Designing a nanobody against a putative Se/S carrier protein-like domain

A tyrosine, set between a valine and a proline near the end of the chain, was the largest aromatic residue of the site studied here. It belonged to a putative Se/S carrier protein-like domain-containing protein from Eubacteriales, represented by a sequence that may be just one domain. All structures and binding outcomes below were predicted by computation, and none came from an assay.

Target sequence: MKKTVFVFGTLTYTQRGREALRRRGILTKIIRTPVQYRNGSCGYSLLVINRVDESVEILRAMNIPVQGVYPADLE

Starting nanobody: DVQLVESGGGSVQAGGSLRLSCAASGKIPSGVTMGWFRQAPGKEREGVAAGITGLSPRYYADSVKGRFTVSLDNAENTVYLQMNSLKPEDTALYYCAALKSGYLGSLDPEDYAYWGQGTQVTVSS

Here is the predicted structure of the unmutated complex.
Amino acid sequence: MKKTVFVFGTLTYTQRGREALRRRGILTKIIRTPVQYRNGSCGYSLLVINRVDESVEILRAMNIPVQGVYPADLE
Amino acid sequence: DVQLVESGGGSVQAGGSLRLSCAASGKIPSGVTMGWFRQAPGKEREGVAAGITGLSPRYYADSVKGRFTVSLDNAENTVYLQMNSLKPEDTALYYCAALKSGYLGSLDPEDYAYWGQGTQVTVSS
Repeated sequence: MKKTVFVFGTLTYTQRGREALRRRGILTKIIRTPVQYRNGSCGYSLLVINRVDESVEILRAMNIPVQGVYPADLE
Repeated sequence: DVQLVESGGGSVQAGGSLRLSCAASGKIPSGVTMGWFRQAPGKEREGVAAGITGLSPRYYADSVKGRFTVSLDNAENTVYLQMNSLKPEDTALYYCAALKSGYLGSLDPEDYAYWGQGTQVTVSS
């Protein structure tokens, strides 16, 4: 089970992403985007603990733009 | 910047198969959308297939579903397109591309920033 960081460009998109996932029973945590995944701008991310593939499909279906999806450096 | 180089194009008869490869010049991080696009003469460039490095989801244009398979080899920094049951309508210049930003798994060429030079696929009847 791979914990994953979903990187967003704004807090608004991050909050919309969390709510879209919450409605489908996927709980996430909003975190500041880790520095190694920032692409020249300040950003916000969701830490997704499981159901990562399903989370991608939900965010895509809701047209919530995601700047990137990266492994979390957690066990 | 990532440089992308396609190979594996060629001429085949209808019903045949080809496998396209796309080699990236640098390490591709996880979470990057890589896609295949094609452009036939007189037509707009269209999305064919896309995948996300490090993740399982794959996306296909309706016209190629069941015939084409995109795969990603993170260890080799290479993206493949297996094309089976080829039709003359698949004749096009095929491009490998990497998404800069936007929707993961996008088949919209406007969401992609890094492009290869293309490899020609010709399917004769």

Residues are numbered sequentially along each chain, without an antibody numbering scheme. Each variant was made from the working design, the best so far, and compared with it. The starting nanobody had no reliably modelled position on the target.

When S30N in CDR1 and G105S in CDR3 were applied together, predicted binding weakened. Both added polar bulk, but neither design docked convincingly, so contacts could not explain the difference. The pair was dropped.

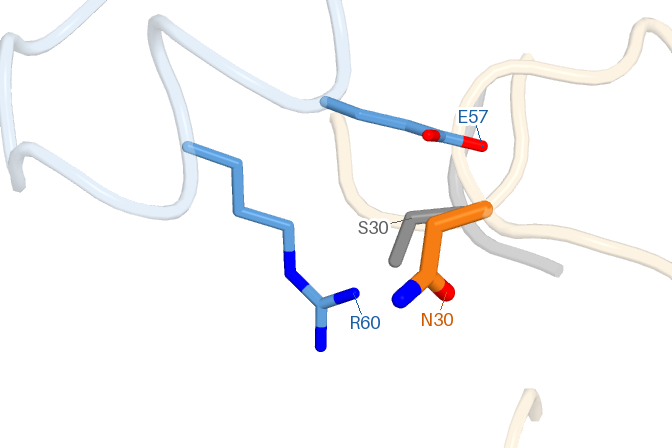
S30N near target E57 and R60, with the old binder laid onto the new pose; in the close-ups, old side chains are gray, new ones orange and target residues blue. In every panel, a dashed line is a polar contact in that particular model; the text goes by what most predictions agree on, which may be fewer bonds.

With Y103N and G105S included, both in CDR3, the binder was predicted to underperform the working design. Again there was no trustworthy pose to interpret. G105S had featured in both variants but never alone, so it could not be blamed, and this pair was also discarded.

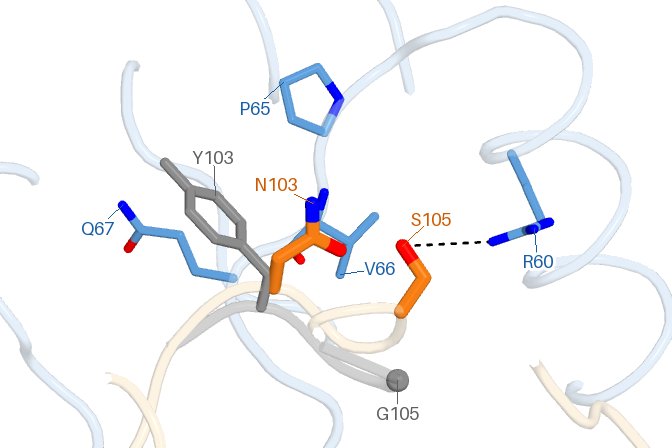
Y103N and G105S near target R60, P65, V66 and Q67, with the old binder laid onto the new pose.

It seemed that L55D and S56T, in CDR2, left predicted affinity lower. One traded a hydrophobic side chain for a charged one, and the other added a methyl group. Placement on the target remained uncertain, and neither was kept.

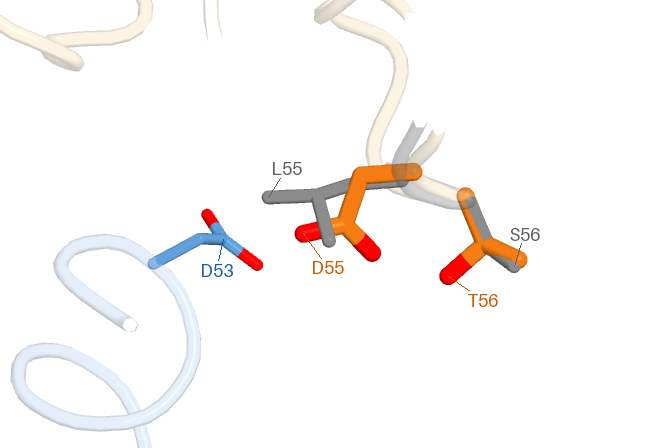
L55D and S56T near target D53, with the old binder laid onto the new pose.

When P57I was applied in CDR2, modelled binding weakened. Isoleucine lacks the ring with which proline restrains a backbone, but without a dependable pose the cause stayed open. The starting sequence remained the working design.

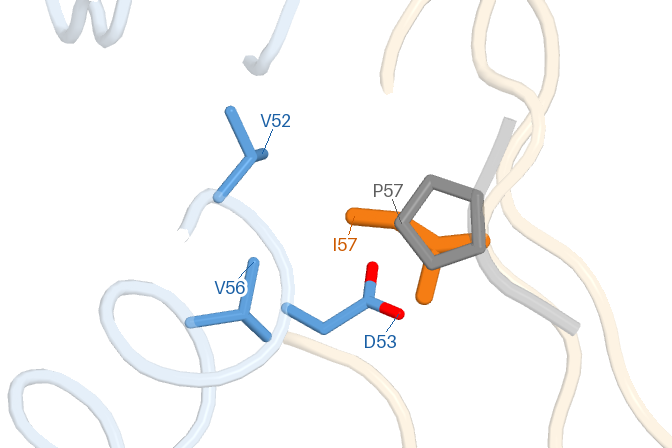
P57I near target V52, D53 and V56, with the old binder laid onto the new pose.

With Y103H included in CDR3, the binder was expected to outbind the working design. Where the tyrosine version had no credible placement, the histidine now rested against N63 and P65 in a target loop. A smaller, polar ring may have suited this mixture of amide and proline surfaces. Y103H was carried forward.

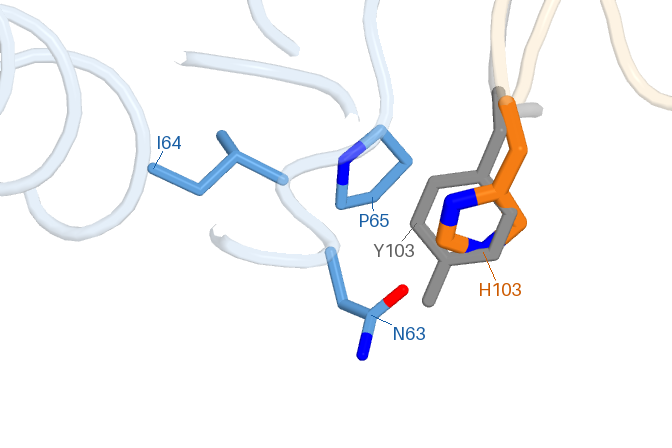
Y103H beside target N63, I64 and P65.

It appeared that Y59W, in CDR2, left computed affinity higher. The tyrosine had lain against E57 and R60 on the target helix and hydrogen-bonded to E57. Tryptophan preserved those interactions and also reached target V56, as did binder P57. The larger ring probably covered more of the helix while still offering a hydrogen-bond donor. Y59W joined the working design.

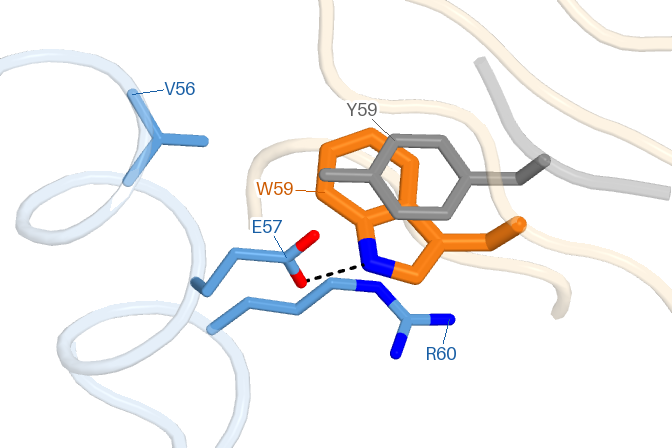
Y59W beside target V56, E57 and R60.

When V32P in CDR1 and H103N in CDR3 were applied, predicted binding weakened. V32 had made no consistent contact, whereas proline met target V69 and Y70. Asparagine stayed against target N63 and added a hydrogen bond to it. Binder P29, I52 and L55 also gained contacts, but the backbone of binder G105 lost its hydrogen bond to target R60. That loss may have outweighed the gains, and the pair was set aside.

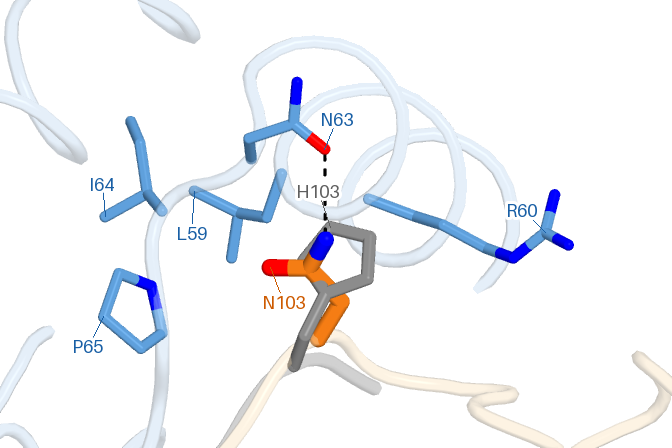
H103N beside target L59, R60, N63, I64 and P65.

With V32P alone, the binder was again predicted to fall short of the working design. Proline reached target V69 and Y70 as before, and binder L55 and L104 picked up target V52 and F6, respectively. Binder S101, however, no longer leaned on target Q67. Both proline variants thus gave up a CDR3 contact, suggesting that the new CDR1 packing came at a cost. V32 stayed.

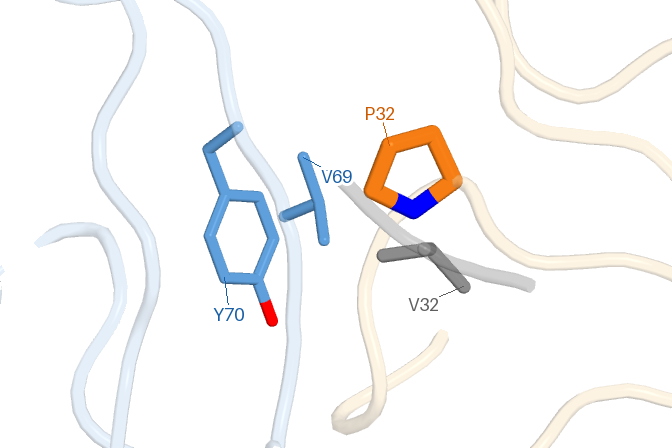
V32P near target V69 and Y70, with the old binder laid onto the new pose.

It seemed that S30G, in CDR1, left modelled affinity lower. Serine had only grazed target V69, while glycine formed a backbone hydrogen bond to target Y70, and binder L55 met target V52. However, the bond from binder G105 to target R60 disappeared, possibly a poor exchange. The substitution was not adopted.

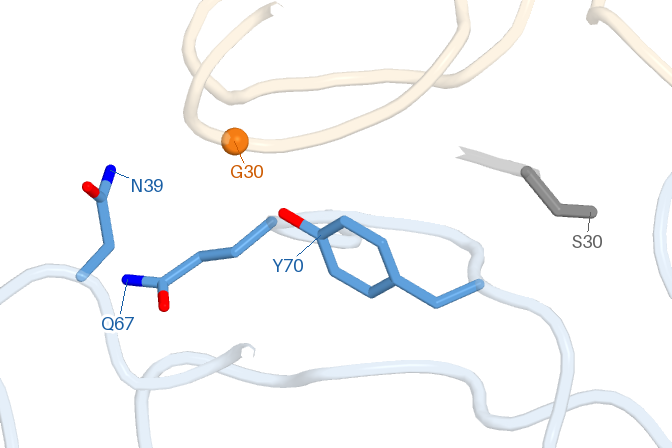
S30G near target N39, Q67 and Y70, with the old binder laid onto the new pose.

When G31M was applied in CDR1, predicted binding persisted essentially unchanged. Glycine had scarcely reached target V69, whereas methionine spread across T4, V69, Y70 and P71 on the target strands. Binder I52, L55 and L104 gained hydrophobic contacts too. The contacts did not explain why so much extra packing brought no benefit, and G31 was retained.

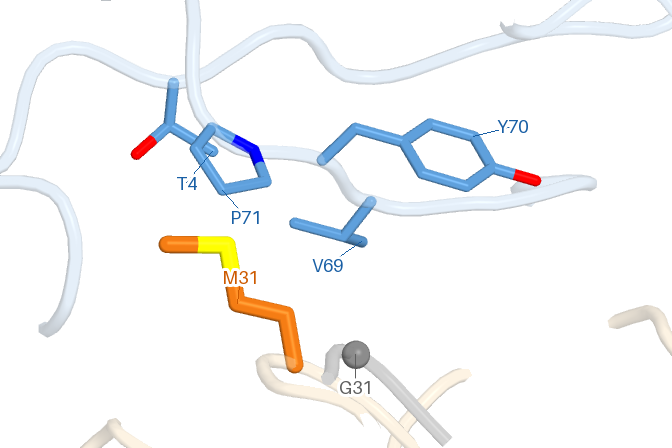
G31M beside target T4, V69, Y70 and P71.

With P57I included, this time alongside W59 and H103, the binder was expected to underperform the working design by a wide margin. Proline had nestled against D53, V56 and E57 on the target helix, and with isoleucine the binder no longer docked reliably. Since isoleucine had fared worse in both backgrounds, proline's compact shape or backbone restraint probably mattered more than hydrophobicity. P57 stayed.

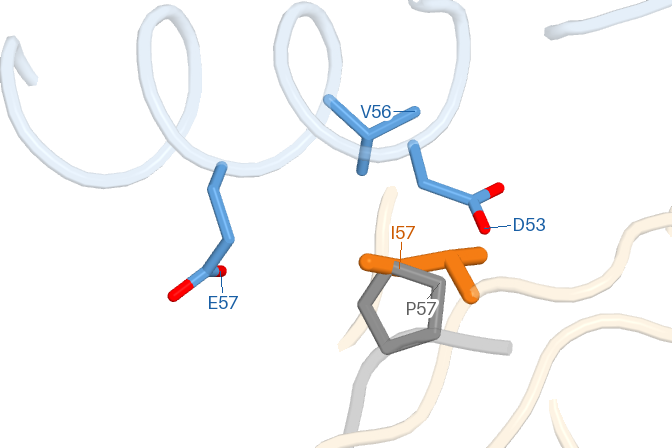
P57I beside target D53, V56 and E57.

It appeared that P29S, in CDR1, left predicted affinity higher. Neither residue made lasting contact with the target, so the interface gave no direct explanation. Removing the proline may have let the loop settle more comfortably. P29S was carried forward.

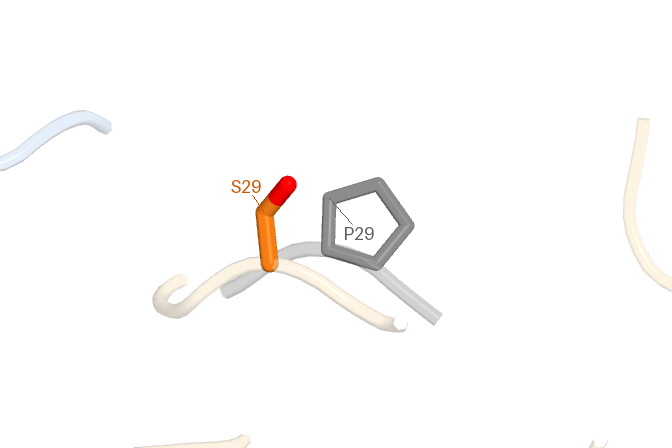
P29S, with no target residue close enough to be drawn.

When W59Y in CDR2 and H103N in CDR3 were applied, computed binding weakened sharply. Tryptophan had covered target V56, E57 and R60, and histidine had rested on target N63 and P65. With both rings changed, no dependable pose remained. This variant could not apportion the loss between them, and it was dropped.

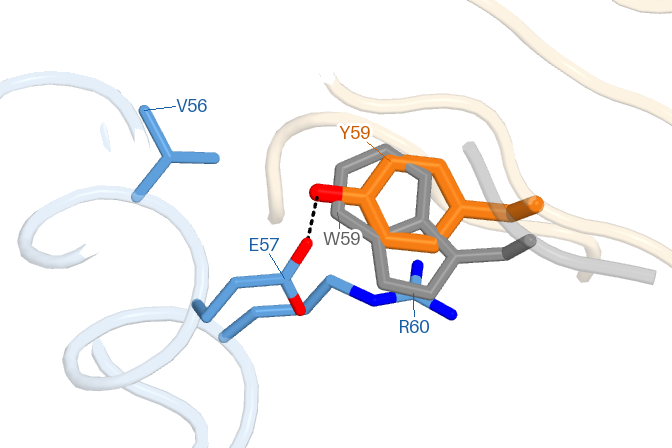
W59Y beside target V56, E57 and R60.

With S101A and S106H included in CDR3, the binder was predicted to fall far behind the working design. S101 had hydrogen-bonded to the backbone of target V66 and lain against Q67, while S106 only brushed target R60. The variant could not be placed with confidence. Losing the S101 hydroxyl or crowding R60 with histidine could each have contributed, and both serines were retained.

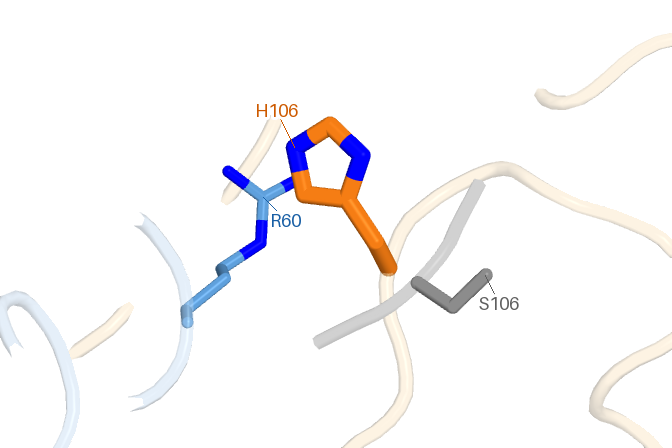
S106H near target R60, with the variant laid onto the earlier design's pose.

It seemed that S30G in CDR1 and L55Y in CDR2 together left modelled affinity higher. Leucine had touched target V52, whereas tyrosine extended across K2, T4, V52 and V69 and hydrogen-bonded to T4. Glycine, like serine before it, made only glancing contact, but neighboring binder G31 gained a backbone-to-backbone hydrogen bond with target V69. A ring tipped with a hydroxyl plausibly suited this partly hydrophobic, partly polar patch. S30G alone had fared worse while P29 was present, but L55Y was never isolated, so the credit belonged to the pair. Both were kept.

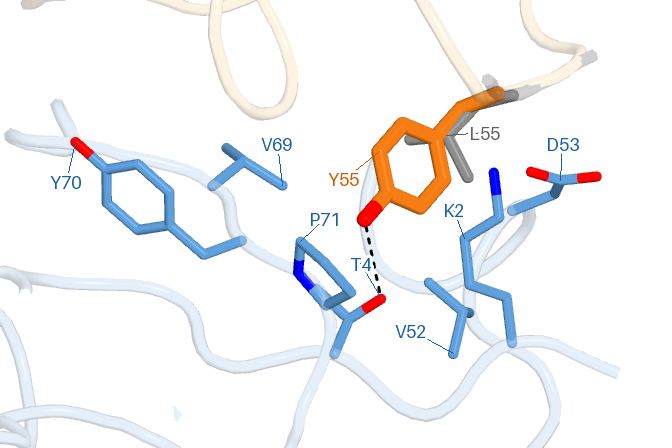
L55Y among target K2, T4, V52, D53, V69, Y70 and P71.

When W59Y was applied alone in CDR2, predicted binding weakened greatly. Tryptophan had spanned target V56, E57 and R60 and hydrogen-bonded to E57, and the tyrosine variant had no convincing pose. Tyrosine had supported a pose earlier, yet it trailed tryptophan in every comparison, consistent with a preference for the broader ring. W59 stayed.

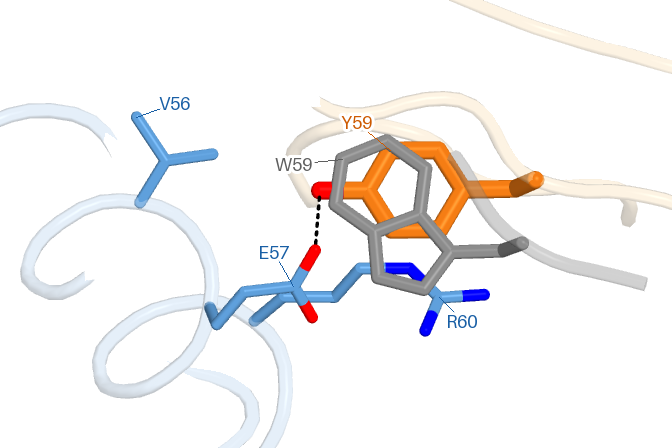
W59Y beside target V56, E57 and R60.

The best design overall carried P29S, S30G, L55Y, Y59W and Y103H. It was predicted to bind far better than the starting nanobody, although its modelled interface was only moderately confident.

Final nanobody: DVQLVESGGGSVQAGGSLRLSCAASGKISGGVTMGWFRQAPGKEREGVAAGITGYSPRWYADSVKGRFTVSLDNAENTVYLQMNSLKPEDTALYYCAALKSGHLGSLDPEDYAYWGQGTQVTVSS

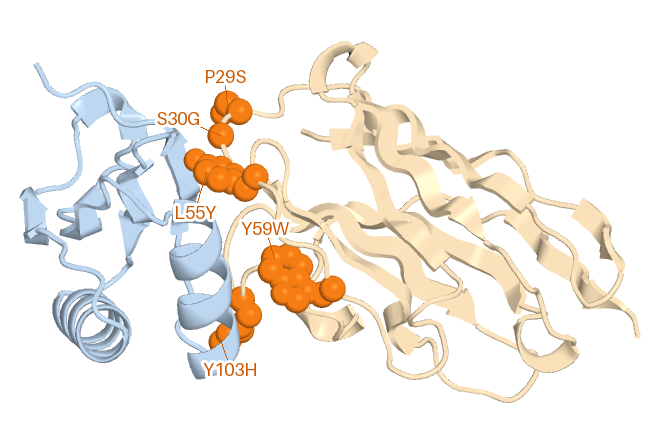
The whole final complex, with the target pale blue, the binder pale orange and the side chains that differ from the start as orange spheres.

Along the target helix, the predictions favored a broad aromatic ring with a hydrogen-bond donor, binder W59, over V56, E57 and R60, and a compact proline, binder P57, against D53, V56 and E57. Binder S56 hydrogen-bonded to target D53, and the backbone of binder G54 to target K2. Tyrosine at binder position 55, favored together with G30, bridged the helix and strands and supplied a hydrogen bond to target T4.

At the target loop, the predictions favored histidine at binder position 103 against N63 and P65. Binder L104 provided hydrophobic cover for target V66 and V69, and the small polar S101 bonded to the V66 backbone. Glycines contributed backbone hydrogen bonds, from binder G31 to target V69, G102 to V66 and G105 to R60, although most of these supporting positions were never varied alone.

The predictions disfavored isoleucine at binder position 57, tyrosine at 59 or 103, proline at 29 or 32, and the pairing of S101A with S106H. Extra CDR1 contact around target V69 and Y70 was not enough by itself. The designs predicted to bind best held CDR2 against the helix while preserving the CDR3 contacts with target R60 and the loop beyond it.